The starting design is a helical minibinder of 94 residues, and its target is a helix-turn-helix DNA binding domain protein.

Target sequence: MTTATEPKDHGVFVKTTESKRGRWLSPNGLNGLRIHALRYTEADAHRVAKSIIDDPRNRQVRGAEARPLR

Starting design: MSDEDLLYEMANDAADILLDNLVLQIIVSNRKNIKRVADKLADIVERKFRKKIKGKMSKKERRRQLRNLIIEVLRHLRPEIIAEMRRKGLPVPQ

Predicted structure:
């Protein structure tokens, strides 16, 4: 008997004052290439996106959202 | 910058086109074909995005940067493509 685990098929897409179309949250910061995006479950991607929006130190951020990677 | 963000959008779309095209996946599984497949994908996305291309970058420089981004995409995706080909029982080049 096996149990399913939630797939890590979501990333976090971050829009900033310098990149209005947005970039992917990646190991070394924000990256335009989706292949480098950190992989999360859908629930975790939403939590990370909310954390980014809610942190007042992130003054450059205009939006952050969970997005499917495909 | 608008030009850079457009290049990323085009390169990400090239990744999607590749992942939906088994013939291109088989071709790029042979690393000798990486540049040829990158050029084919660049042609496709340049046609698709032609009306959005309005930046200050020259056509020659834009194509060069797009091609380099797509090569990076292909090199990143090849291991996953090869693994899927093996699961399907398809021959994989050395």

The binder presents two helices to the target. Helix 1 is largely acidic and meets a series of target arginines: E4 and D5 pair with R23, E9 with R21, D16 with R34 and R70, and D20 with R70. Between these salt bridges, binder Y8 rests on target G32 and L33, and binder N12 hydrogen-bonds to the target backbone. Helix 4 is more hydrophobic, laying L69 and E72 against target L33, and V73, H76 and L77 against target I35.

All structures and outcomes here are model predictions, and none has been tested by experiment. Mutations are always in the binder, and each mutant is compared with the working design, the best so far.

## Mutant 1: A15E/H76Y

Here A15E/H76Y raises predicted binding. A15 only grazes target R34, whereas the longer, acidic E15 forms a salt bridge with it and packs against target I35. Y76 keeps the histidine's contacts with I35 and also reaches target H36. Either mutation could be responsible, and both enter the working design.

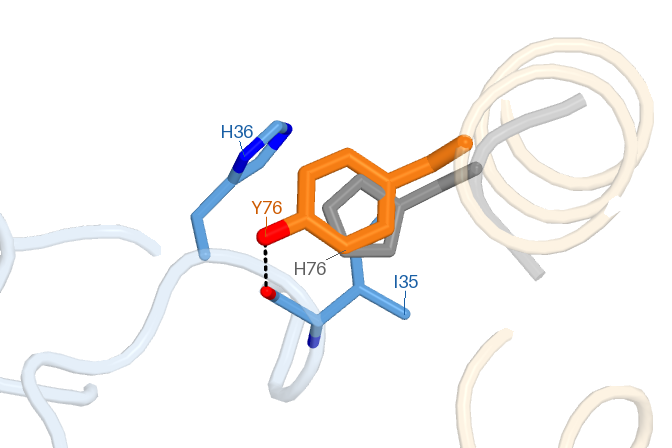
H76Y beside target I35 and H36, with the old side chain in gray, the new one in orange and target residues in blue. These views use one predicted model apiece and draw its polar contacts as dashes; the text counts only contacts that most of the models share.

## Mutant 2: D20Y/V73F

Predicted binding after D20Y/V73F is much weaker. Tyrosine cannot replace the salt bridge from D20 to target R70, and binder D16 loses its bridge to that arginine too. F73 still meets target I35, but its bulk may disturb neighboring Y76, whose hydrogen bond to the I35 backbone disappears. Neither mutation is kept.

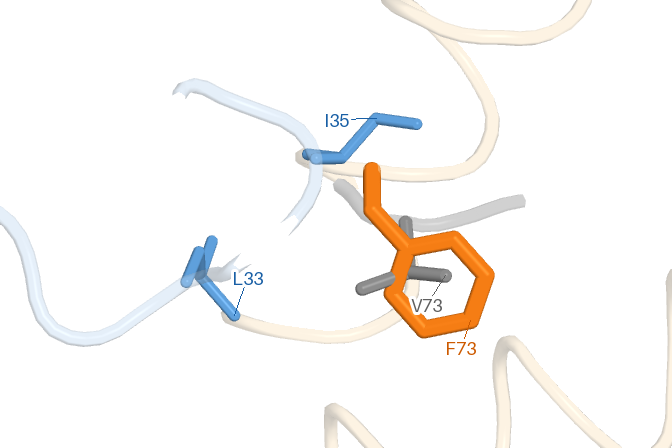
V73F with target L33 and I35.

## Mutant 3: M1W

Introduced into the working design, M1W produces essentially no net change in computed binding. Tryptophan lies against target R21 as methionine does, and an added contact between binder Y8 and target R23 brings no evident benefit. M1 stays.

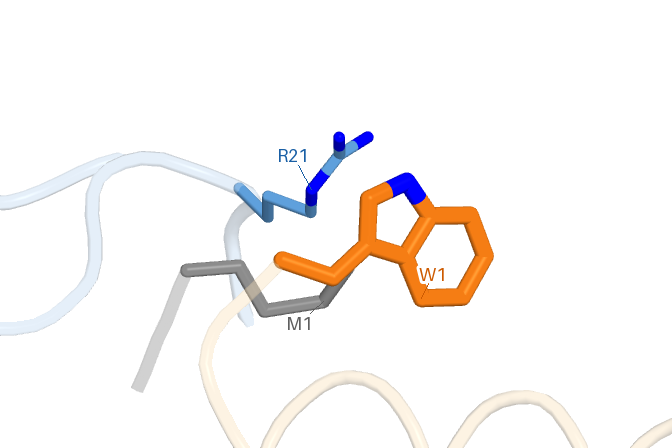
M1W next to target R21.

## Mutant 4: N12E/D16N

N12E/D16N seems to enhance modelled affinity. E12 gives up the backbone hydrogen bonds of N12, but forms salt bridges with target R21 and R34 and a hydrogen bond to target W24. N16 trades the aspartate's two salt bridges for a hydrogen bond to R34. The pair in effect moves a negative charge one turn along the helix, where it appears better placed. Both are carried forward.

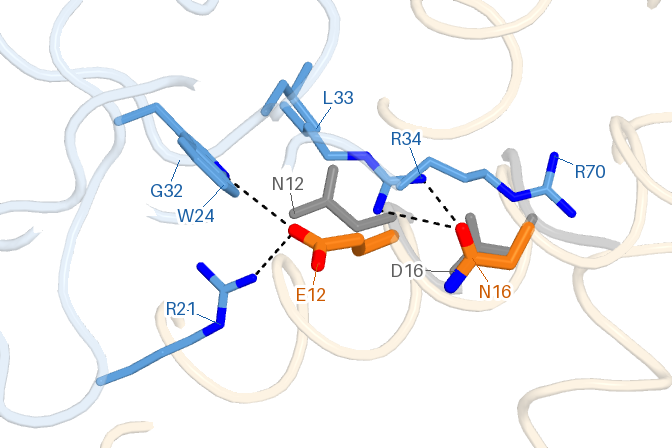
N12E/D16N among target R21, W24, R34 and R70.

## Mutant 5: D5Q/A11D/E72F

The model estimates that D5Q/A11D/E72F greatly diminishes binding. No reliable pose emerges, so the explanation rests on the old contacts. Glutamine lacks the charge with which D5 pairs with target R23, D11 puts a charge near the hydrophobic target L33, and phenylalanine cannot reproduce the hydrogen bond from E72 to target H36. All three are discarded.

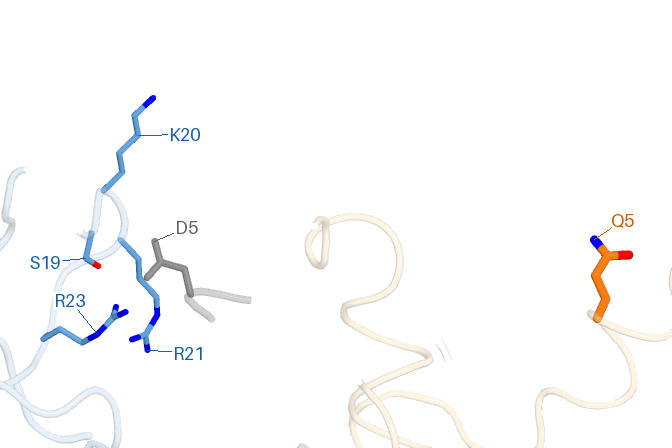
D5Q laid onto the working design's pose, with target S19, K20, R21 and R23.

## Mutant 6: Y8H/E72R/V73L/Y76R

Here Y8H/E72R/V73L/Y76R sharply lowers predicted binding, leaving the pose uncertain. Histidine offers less surface than Y8 to target R23, G32 and L33. The other mutations rebuild the face covering target L33, I35 and H36, adding two positive charges that this basic target may repel. The working design is unchanged.

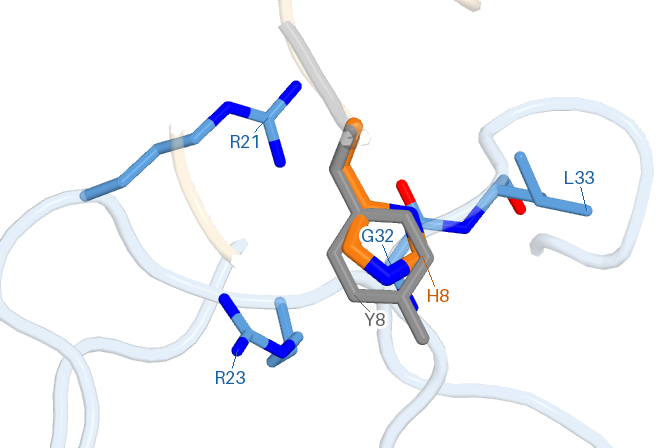
Y8H superimposed on the working design's pose, with target R21, R23, G32 and L33.

## Mutant 7: E9A/Q65R/E80R

Computed binding after E9A/Q65R/E80R is stronger. E9 by now scarcely reaches target R21, so little is given up when alanine packs there instead. Position 65 makes no stable contact before or after. R80 gains a hydrogen bond to the backbone of target R70, though it also approaches the like charge of target R39. The contributions cannot be separated, and all three are retained.

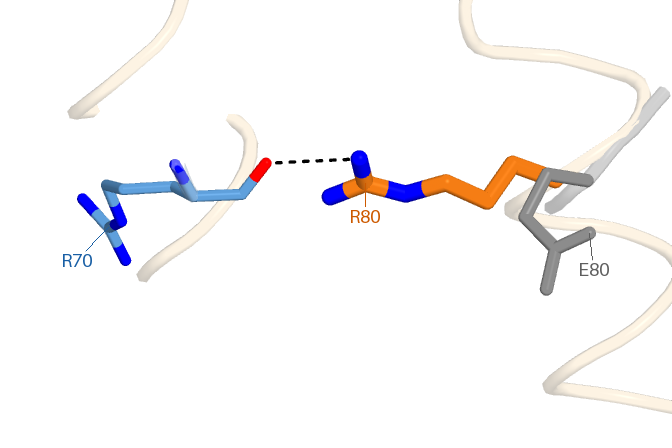
E80R near target R70.

## Mutant 8: P79R

Introduced into the working design, P79R produces a predicted gain in binding. The contacts do not explain it: neither residue holds onto the target, and binder Y76 and L77 actually lose interactions with target I35. Proline lacks the backbone NH needed for helical hydrogen bonding, so its removal may favor helix 4. R79 is adopted.

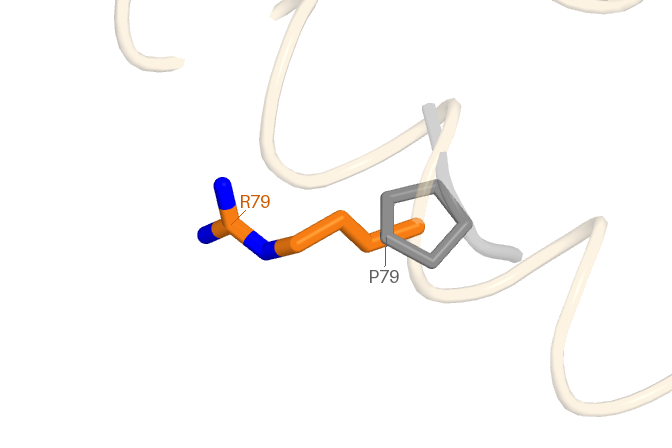
P79R, with no target residue close enough to be drawn.

## Mutant 9: E12D/V73T

E12D/V73T seems to diminish modelled affinity severely. Aspartate is one methylene shorter than glutamate, and D12 keeps the bridge to target R21 while losing target R34 and W24. Threonine resembles valine in shape but is more polar, and it only brushes target L33 and I35. These conservative mutations suggest that reach, hydrophobicity or both matter here. Neither is kept.

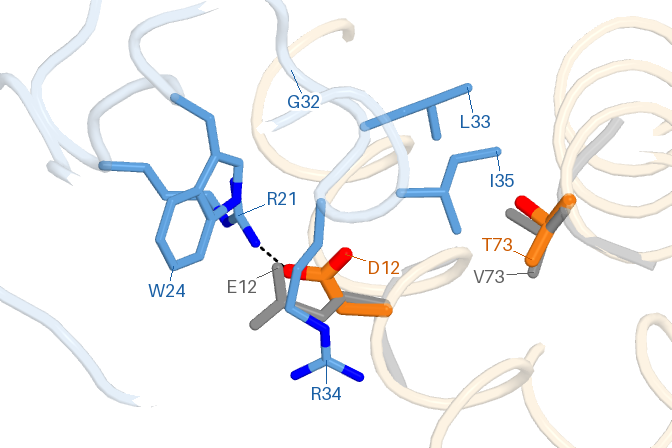
E12D/V73T with target R21, W24, L33, R34 and I35.

## Mutant 10: Y8D/N16Y/E72K/V73I

The model estimates that Y8D/N16Y/E72K/V73I greatly weakens binding, and it finds no dependable pose. D8 removes the ring covering target G32 and L33, while Y16 puts a bulky group where asparagine hydrogen-bonds to target R34 and R70. K72 reverses the charge beside target H36, and I73 enlarges the side chain against target I35. All are set aside.

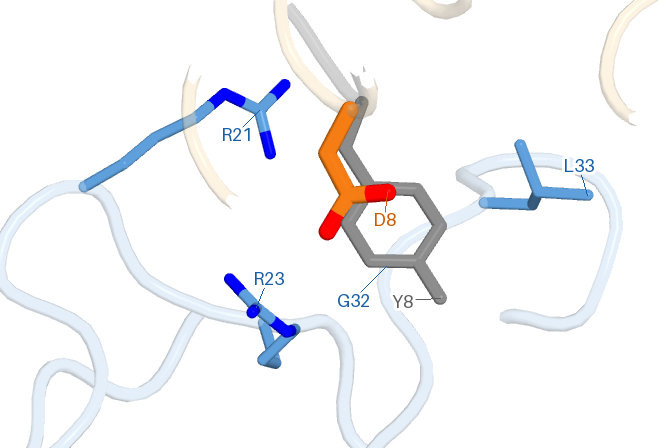
Y8D placed on the working design's pose, with target R21, R23, G32 and L33.

## Mutant 11: D5Y/E15R/N16S/L69K

Here D5Y/E15R/N16S/L69K lowers predicted binding steeply, with no trustworthy pose. Y5 removes the carboxylate held by target S19 through R23, and R15 sets a positive charge opposite target R34. Serine shortens the reach of position 16, and lysine brings charge to the contact with target L33. Any of these could be costly, and none is retained.

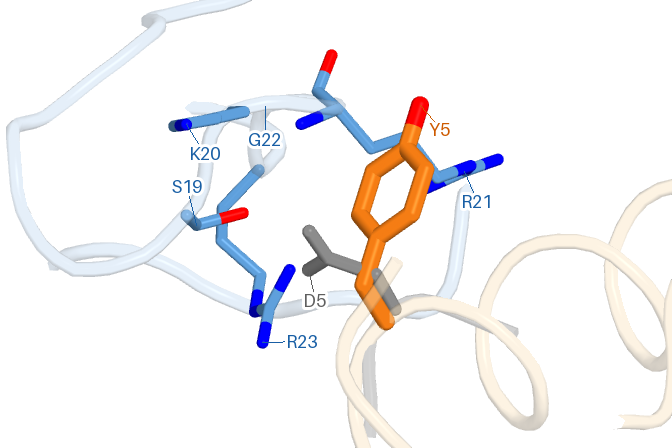
D5Y overlaid on the working design's pose, with target S19 through R23.

## Mutant 12: L19M/L69Y/Y76H

Predicted binding after L19M/L69Y/Y76H is far weaker. M19 barely maintains leucine's contact with target R70. Y69 still packs on target L33 and H76 on target I35, but binder V73 loses I35 and binder Y8 loses target R23. The larger ring at 69 may shift the fit, although no mutation is isolated. The working design stands.

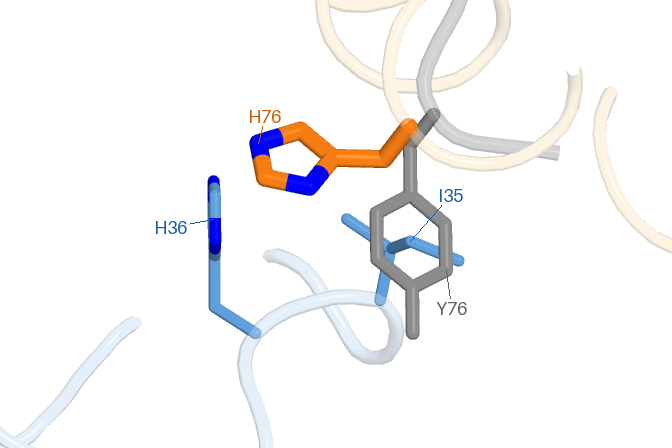
Y76H beside target I35 and H36.

## Mutant 13: L22P/I26G/S29T/Y76H

Introduced into the working design, L22P/I26G/S29T/Y76H produces a gain in computed binding. The first three mutations lie in helix 2, without lasting target contacts, and H76 packs on target I35 just as Y76 does. The contacts offer no explanation, though proline and glycine could reshape helix 2. Since Y76H is tolerated here, it is unlikely to account alone for the loss in mutant 12. All four are carried forward.

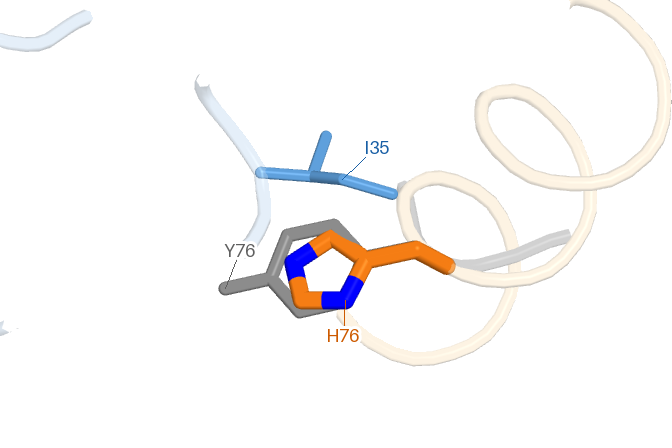
Y76H against target I35.

## Mutant 14: E4A/E15L

E4A/E15L seems to diminish predicted affinity greatly. Two salt bridges vanish, from E4 to target R23 and from E15 to target R34, and binder E12 also lets go of target R21 and W24. L15 packs against R34, but nonpolar contact apparently cannot compensate for the lost charge pairing. Both glutamates stay.

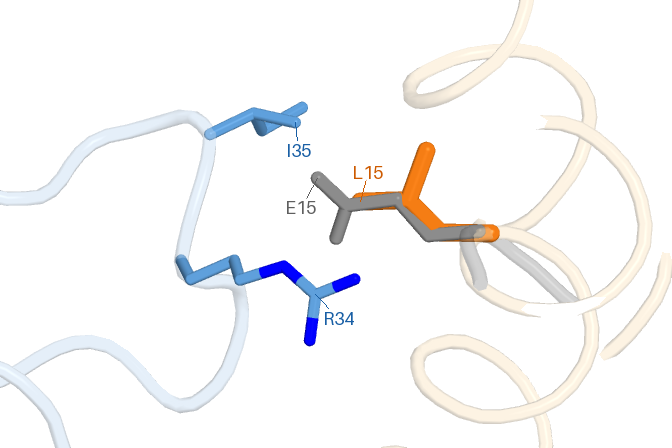
E15L with target R34 and I35.

## Mutant 15: A9S

The model estimates that A9S leaves binding about the same. Serine exchanges alanine's packing against target R21 for a hydrogen bond, and binder Y8 gains contact with that arginine. Either small side chain appears to suit the position, and A9 remains.

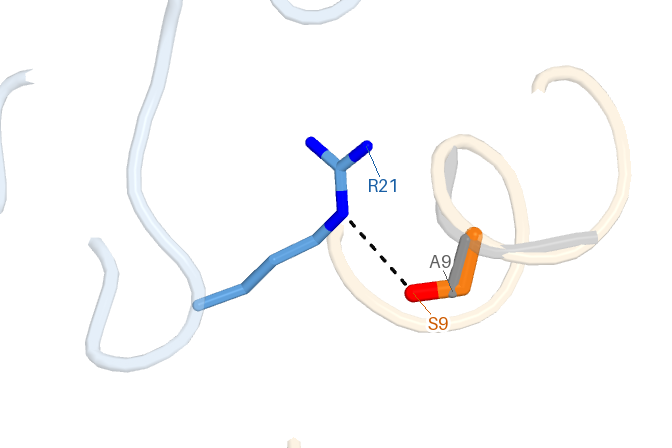
A9S beside target R21.

## Mutant 16: E4W/Y8S/E15W

Here E4W/Y8S/E15W lowers computed binding substantially. W4 makes no stable contact in place of the bridge to target R23, and S8 retains only target G32 from the tyrosine's three partners. W15 packs on target R34 and I35 and hydrogen-bonds to the R70 backbone, but forfeits its salt bridge. The new contacts evidently fall short of the losses, and the mutant is dropped.

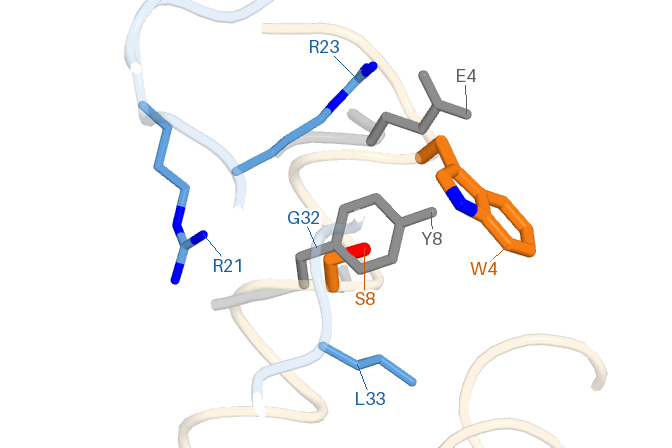
Y8S and E4W with target R21, R23, G32 and L33.

## Mutant 17: L69M

Predicted binding after L69M is much the same. Methionine is hydrophobic and close to leucine in size, and it covers target L33 in its place. L69 is kept.

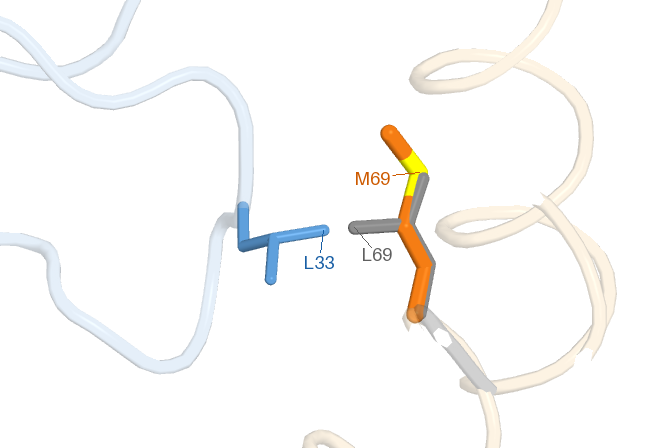
L69M against target L33.

## Mutant 18: D5Q/Y8E/D20Y

Introduced into the working design, D5Q/Y8E/D20Y produces a large predicted loss in binding and no reliable pose. It removes the charges paired with target R23 and R70 at opposite ends of the helix 1 interface, and replaces the ring over target G32 and L33 with a carboxylate. None of these mutations is adopted.

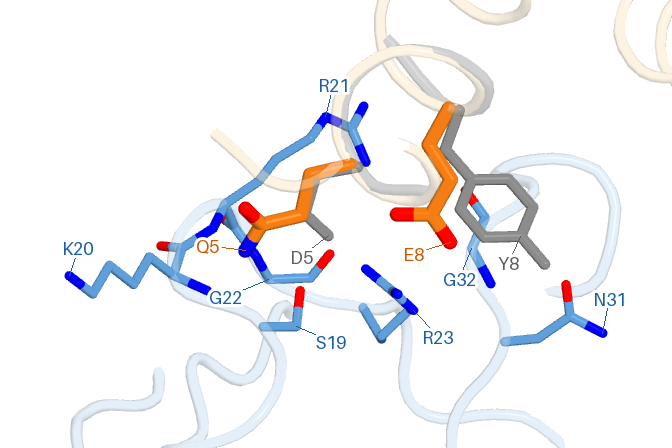
D5Q/Y8E laid onto the working design's pose, with target S19 through R23, N31 and G32.

## Mutant 19: E12V/E72A/R80K

E12V/E72A/R80K seems to diminish modelled affinity drastically, and the pose is again unresolved. Valine cannot make the polar contacts of E12 with target R21, W24 and R34. Alanine cannot hydrogen-bond to target H36, and lysine may not reproduce the bond from R80 to the target R70 backbone. The working design is retained.

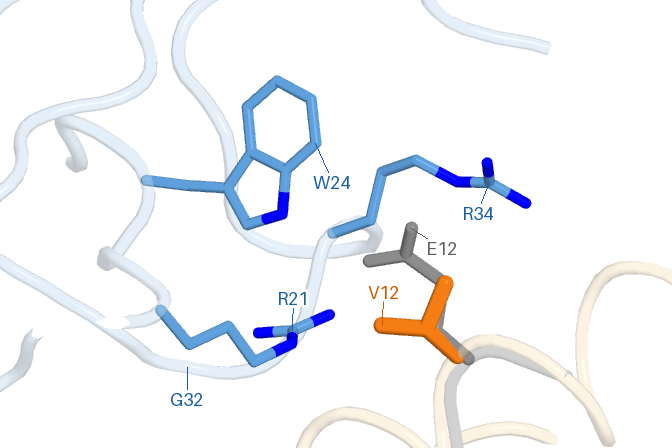
E12V superimposed on the working design's pose, with target R21, W24, G32 and R34.

## The final design

The best design is mutant 13, which has a confidently modelled interface and is predicted to bind far better than the start. It carries E9A/N12E/A15E/D16N/L22P/I26G/S29T/Q65R/P79R/E80R, with position 76 back to histidine.

Final design: MSDEDLLYAMAEDAENILLDNPVLQGIVTNRKNIKRVADKLADIVERKFRKKIKGKMSKKERRRRLRNLIIEVLRHLRRRIIAEMRRKGLPVPQ

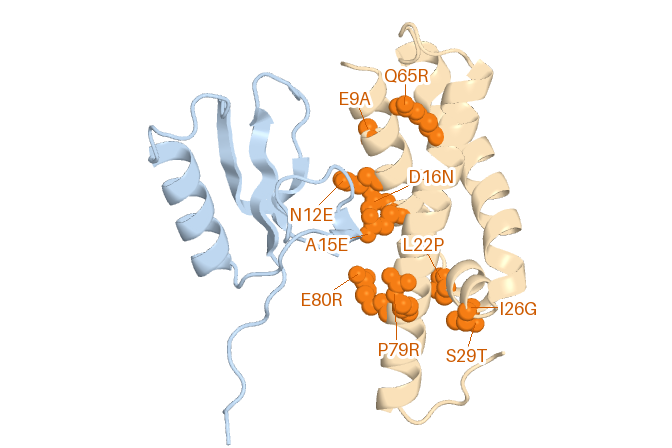
The final complex, with the target in pale blue, the binder in pale orange and side chains that differ from the start as orange spheres.

## What the target wants from a binder

The predictions favor an acidic helix 1 matched to the target's arginines: E4 and D5 for R23, E12 for R21 and R34, E15 for R34, and D20 for R70. Glutamate's length appears useful at position 12, where it also reaches target W24. Not every site needs a charge, since asparagine serves at 16 and alanine or serine at 9.

They also favor close packing over target G32, L33 and I35, supplied by tyrosine at binder position 8, leucine or methionine at 69, valine at 73, and histidine or tyrosine at 76. Binder E72 adds a hydrogen bond to target H36, and binder L19 rests on target R70. Arginine is preferred to proline at 79, probably for an indirect reason.

The changes to avoid are removing or reversing the charges paired with the target's arginines, shrinking Y8, replacing E72 or V73, and putting charge or a large ring at 69. These warnings come from combined mutations, so they identify risky positions without fixing the predicted cost of each.